Interviewer: What surface does this minibinder cover on bacterial DNA polymerase V?

The target sequence is: MGRGGKRAGAGRPPGTGKYGEPTTAMRLPISLAEQLREVLATWDRSRFEAIVPHLQRLRQRGENWPRLPLYSHGVAAGVPSAVTDEIEQNLDLHEYLTAHPEASFCVRAMGDSMIGAGIEAEDLLLVDTVPEPEDGDIVIVVVNGELTVKRLRCEGDRLALVPENPEYPILWLTEAIEFYLLGRVTHVIHAL

The starting binder is: GKLTIVLRKVSKKIVDFLVFDEDGEQLYAERITRKEVPKFFAAMVNLANSFGLSVGVKQEKRQ

Folding the sequences together gives this model.
Amino acid sequence: MGRGGKRAGAGRPPGTGKYGEPTTAMRLPISLAEQLREVLATWDRSRFEAIVPHLQRLRQRGENWPRLPLYSHGVAAGVPSAVTDEIEQNLDLHEYLTAHPEASFCVRAMGDSMIGAGIEAEDLLLVDTVPEPEDGDIVIVVVNGELTVKRLRCEGDRLALVPENPEYPILWLTEAIEFYLLGRVTHVIHAL
Amino acid sequence: GKLTIVLRKVSKKIVDFLVFDEDGEQLYAERITRKEVPKFFAAMVNLANSFGLSVGVKQEKRQ
Repeated sequence: MGRGGKRAGAGRPPGTGKYGEPTTAMRLPISLAEQLREVLATWDRSRFEAIVPHLQRLRQRGENWPRLPLYSHGVAAGVPSAVTDEIEQNLDLHEYLTAHPEASFCVRAMGDSMIGAGIEAEDLLLVDTVPEPEDGDIVIVVVNGELTVKRLRCEGDRLALVPENPEYPILWLTEAIEFYLLGRVTHVIHAL
Repeated sequence: GKLTIVLRKVSKKIVDFLVFDEDGEQLYAERITRKEVPKFFAAMVNLANSFGLSVGVKQEKRQ
């Protein structure tokens, strides 16, 4: 399919959107869209690992990213402690929470199929793509055309995606079902 | 803006990893192993986010 030769949008009106310059079909300033296309045009399988340090440098450019002090002593639930409170470190939460920051991402939970596992709608889920998922892990998976979160069940040679809500059915992954396990959920961030 | 990752089965072990813009123009294509999908997905999401783009995912029903 010759998609590269069929571009619409000639004569775009001058824009004053979020970026203050005209945008393209990617909804980016044209200069940024060209940069992304250049990166993707030169990105191939043999250069995949070279992009990881680049992503790290982009993230580190955000020197104004909030950091959170972590105090050296915990807070007791019942009896106050007289120990001194010292800052152990200032956290970049992304680096602190993720074992593989460049191979991790967040998704926002939707619906209530995992409420029995303590995952509620609008929670943020941290996903690590490096470890192989194991029986009992909560996983992010592409199945039936959509991204979803479920508990993985492994029984012999069979895999199932198990909701943590009895109102939803277990999905046994037969050979007829195309699926992609994207990673393991390592943290749930629930706003109070 | 938004990019869409499309995963297209080629065989039991091989997948086409495709990336499209909002107009359906293909920006990237690589044939990878099924086991490589998670790392390609994470890298592409992080790259797109560095440009301020969100990412969706689809499975293509190639027949």

Designer: A largely hydrophobic stretch of helices and strands, bordered by polar loops. Every structure and binding outcome here is a prediction, with no measurement behind it.

Interviewer: Take binder mutations K39W and M44I. K39 grazes target F48, and M44 rests on target L40 and W43. With only these differences, would binding stay the same?

Designer: No, the prediction is that it probably decreases. W39 meets F48, but I44 loses W43 and the binder shifts, so the cause is unclear.

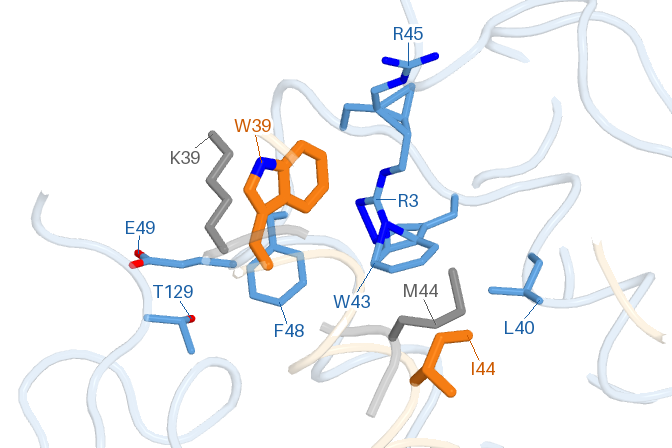
K39W and M44I near target L40, W43 and F48, with old side chains gray, new ones orange and target residues blue. The close-ups each come from a single predicted structure, whose polar contacts are dashed; the text counts only contacts that most of the models share.

Interviewer: Binder R34 forms a salt bridge with target E178, hydrogen-bonds to F179's backbone and touches Y180. How does R34D change binding?

Designer: It erodes predicted binding. Aspartate keeps none of those contacts, probably because it is short and shares E178's charge.

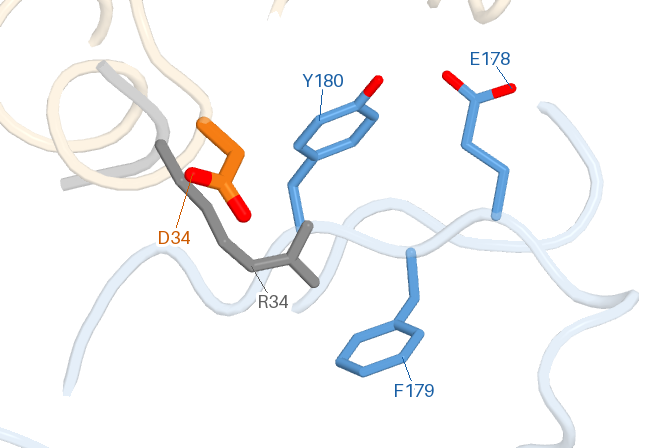
R34D beside target E178, F179 and Y180.

Interviewer: Binder Y28 lies against target L40 and W43. Is the Y28W design stronger?

Designer: No, it is expected to bind about as well. The binder shifts, but the larger ring keeps the same partners.

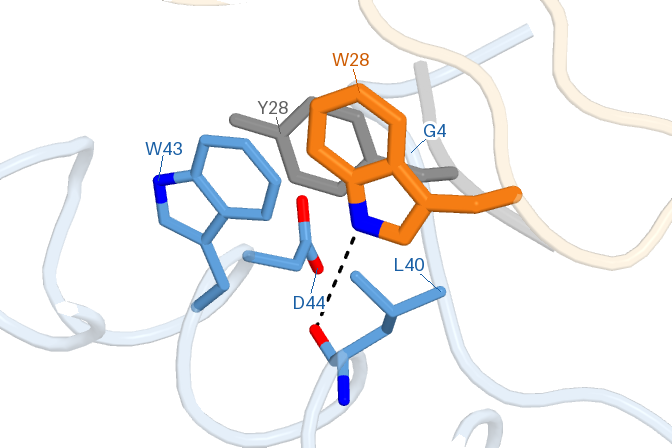
Y28W beside target L40 and W43.

Interviewer: Would binding hold with M44I alone, replacing the methionine against target L40 and W43?

Designer: Yes, modelled binding is about the same. Isoleucine keeps only W43, suggesting the other contact is dispensable. The starting binder remains the best design so far.

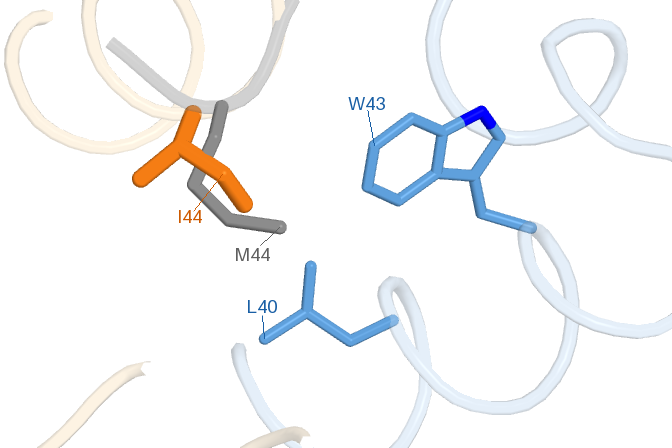
M44I beside target L40 and W43.

Interviewer: What about Y28W with A43V and V45Y? Binder Y28 touches target L40 and W43, A43 touches target W43 and F48, and V45 grazes target F105.

Designer: Together they boost predicted binding, and all are kept. W28 and V43 retain their partners, while Y45 lies on target F105 and V107 and hydrogen-bonds to C106's backbone. That may explain the gain, though tyrosine's effect isn't isolated.

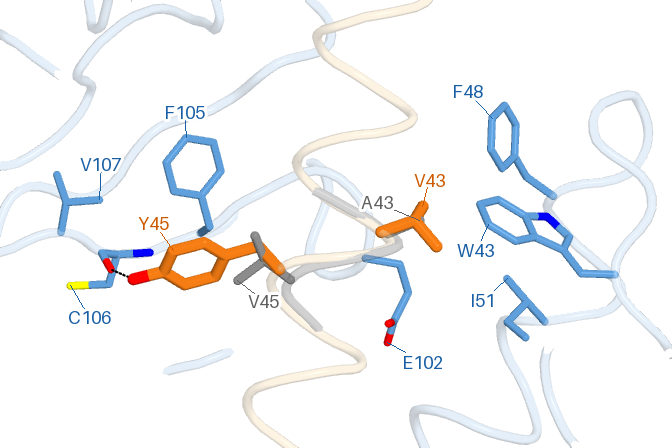
A43V and V45Y with target W43, F48, F105, C106 and V107.

Interviewer: On the binder's helix, P38 meets target T129 and L182, and F51 meets target Q35 and L36. Is P38E with F51T stronger?

Designer: No, it is predicted to be far weaker. No reliable binding arrangement emerges, so contacts can't explain it. A charge beside hydrophobic L182 may contribute.

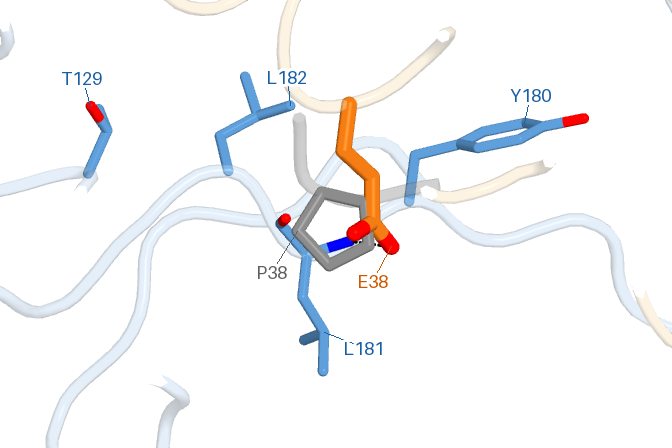
P38E near target T129 and L182.

Interviewer: Would A42L, L53F and Q59P leave binding unchanged? Binder A42 touches target A103, and L53 has no stable partner. Binder Q59 touches target V142, V143 and G145, and hydrogen-bonds to the backbones of N144, G145 and E178.

Designer: No, computed binding falls sharply. L42 adds target S104 and F53 reaches target L32 and A33, but P59 keeps only a contact with G145. Binder N46 also loses its bond to S104. The missing hydrogen bonds plausibly outweigh the added packing.

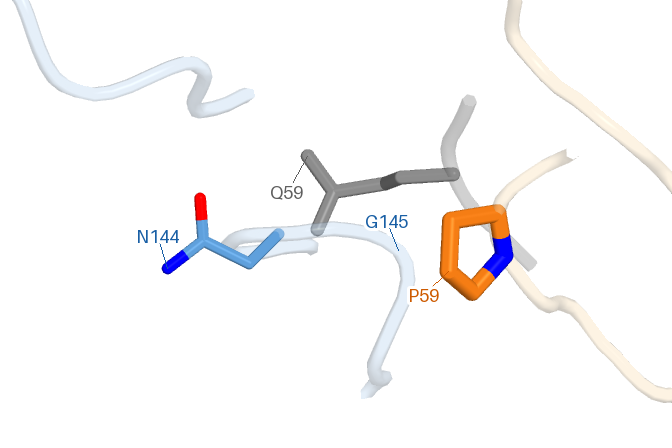
Q59P near target N144 and G145, with the old binder laid onto the new pose.

Interviewer: How do R34Y, F40I and F51A affect binding? Binder R34 holds target E178, F179 and Y180, F40 touches target W43 and F48, and F51 touches target Q35 and L36.

Designer: They leave predicted binding about as it is, and aren't kept. Y34 loses the salt bridge but retains F179 and Y180, which may matter more. I40 makes only glancing contacts, and A51 meets target L32.

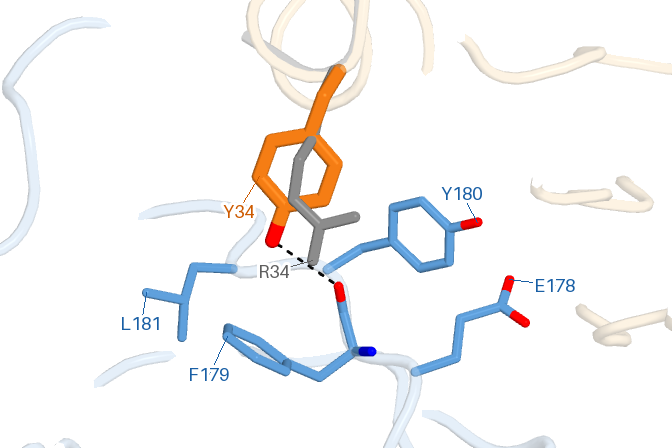
R34Y beside target E178, F179 and Y180.

Interviewer: Binder K9 forms a salt bridge with target E178, and V43 sits against target W43 and F48. Is K9N with V43N stronger?

Designer: No, it is modelled as far weaker. N9 hydrogen-bonds to E178, but the binder shifts and R34 also loses its salt bridge. N43 merely brushes target F48 and E102, perhaps because an amide suits this oily patch poorly.

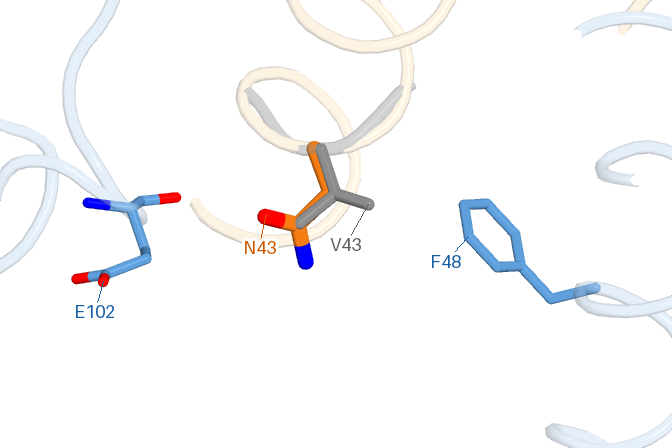
V43N near target F48 and E102, with the old binder laid onto the new pose.

Interviewer: Would binding stay level with F40L and Q59E? Binder F40 touches target W43 and F48, while Q59 bonds to the target backbone at N144, G145 and E178.

Designer: No, it is predicted to increase, making this the best design so far. The leucine keeps both partners. E59 retains the N144 and G145 bonds and lies against target V143, E178 and Y180, while binder K58 gains G145. A snugger fit there may help, but neither mutation is isolated.

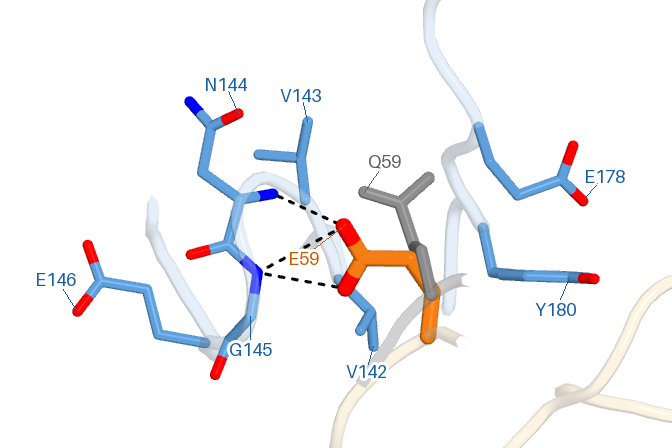
Q59E among target V143, N144, G145, E178 and Y180.

Interviewer: Binder V43 now touches target I51 and L55. What does reverting it with V43A do?

Designer: It boosts computed binding and is carried forward. Alanine keeps L55. Binder W28 and E30 gain I51 and M44 gains L55, though other contacts go, including Y45's with target V107. The smaller side chain probably lets the helices settle together.

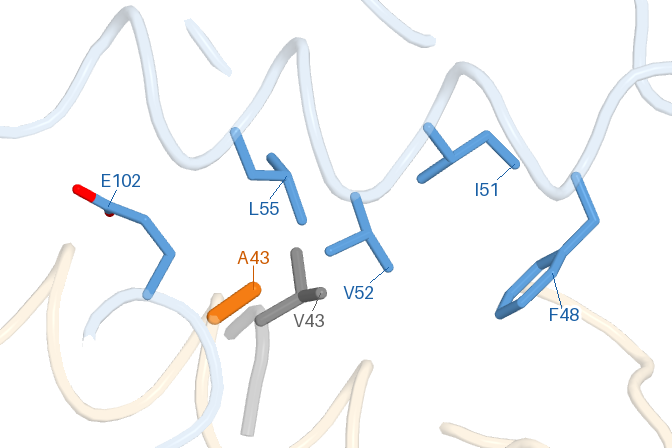
V43A near target I51 and L55.

Interviewer: Is A48M with E59A stronger? Binder A48 has no regular contact, while E59 bonds to target N144 and G145 and touches V143, E178 and Y180.

Designer: No, it is expected to be weaker. M48 reaches target L36, but A59 keeps only Y180. The binder shifts, and its S50 leaves target R59 and Q60. Lost hydrogen bonds are a likely cost.

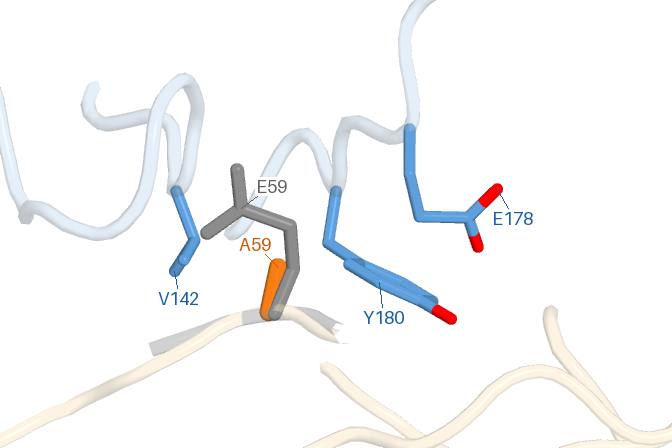
E59A near target V142, E178 and Y180, with the old binder laid onto the new pose.

Interviewer: Binder L7, E36 and K58 touch target Y180, F48 and G145, respectively. Would binding be unchanged by L7R, E36Y and K58S?

Designer: No, predicted binding drops steeply, leaving no dependable structure to interpret. One possibility is that arginine disrupts the hydrophobic packing around Y180.

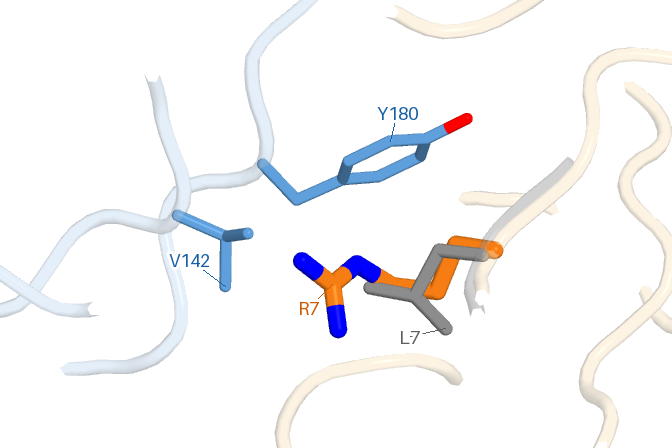
L7R near target V142 and Y180, with the variant laid onto the earlier design's pose.

Interviewer: What do V15M, A42W and A43Q do? Binder V15 touches target Y180, A42 touches target A103 and F105, and A43 touches target L55.

Designer: They severely erode modelled binding, and the binder's placement is too uncertain to read contacts. Larger side chains may crowd the interface, though no single mutation can be blamed.

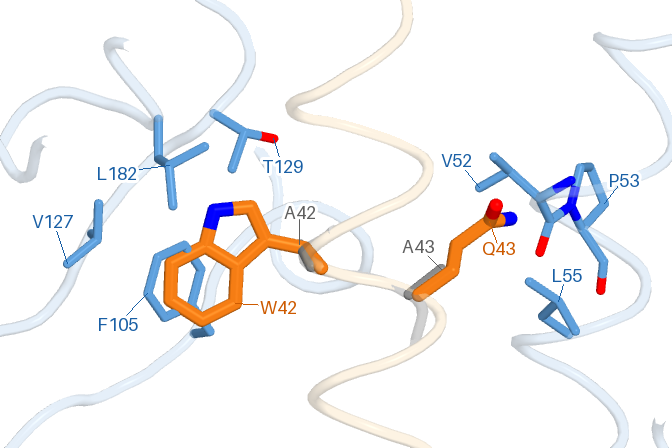
A43Q and A42W near target L55 and F105, with the variant laid onto the earlier design's pose.

Interviewer: Binder E36 rests on target F48, and K58 on target G145. Is E36I with K58N stronger?

Designer: No, it is predicted to be far weaker. I36 meets target E49, and N58 makes backbone hydrogen bonds with target L147 and T148. But the binder shifts, losing contacts with target I51, L55 and V143, which may cost more than the new bonds supply.

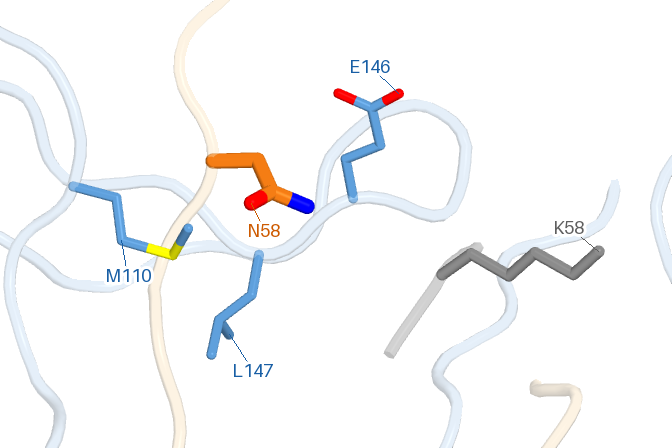
K58N near target E146 and L147, with the old binder laid onto the new pose.

Interviewer: Which design is best overall?

Designer: The one carrying Y28W, F40L, V45Y and Q59E, predicted to bind far better than the start, with a confidently modelled interface.

Its sequence is: GKLTIVLRKVSKKIVDFLVFDEDGEQLWAERITRKEVPKLFAAMYNLANSFGLSVGVKEEKRQ

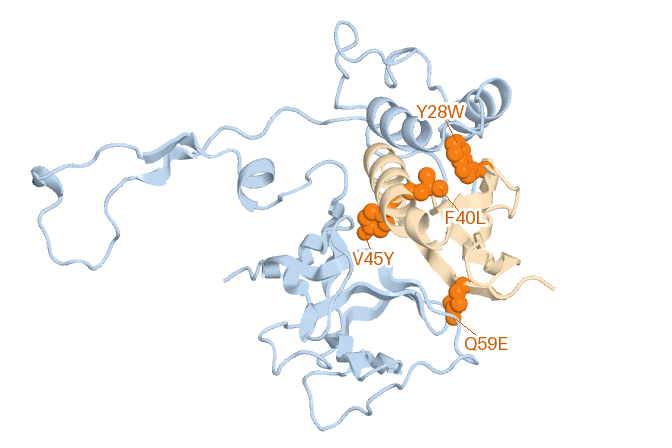
The final complex, with the target pale blue, the binder pale orange and side chains that differ from the start as orange spheres.

Interviewer: What does this target want from a binder?

Designer: The predictions favor hydrophobic binder residues L7, V15 and V37 around target Y180, with P38 and F41 against target L182. Along the binder's helix, they favor small residues at 42 and 43, and a tyrosine at 45 that covers target F105 and bonds to C106's backbone. Position 34 appears to need the reach to engage target F179 and Y180, as arginine and tyrosine do. Position 59 suits a polar side chain, such as glutamate, that bonds to the target's N144 and G145 loop.

Avoid aspartate at 34. Combined mutations also caution against charge at 7 or 38, bulk at 42, amides at 43, proline or alanine at 59, and replacing E36 and K58 together.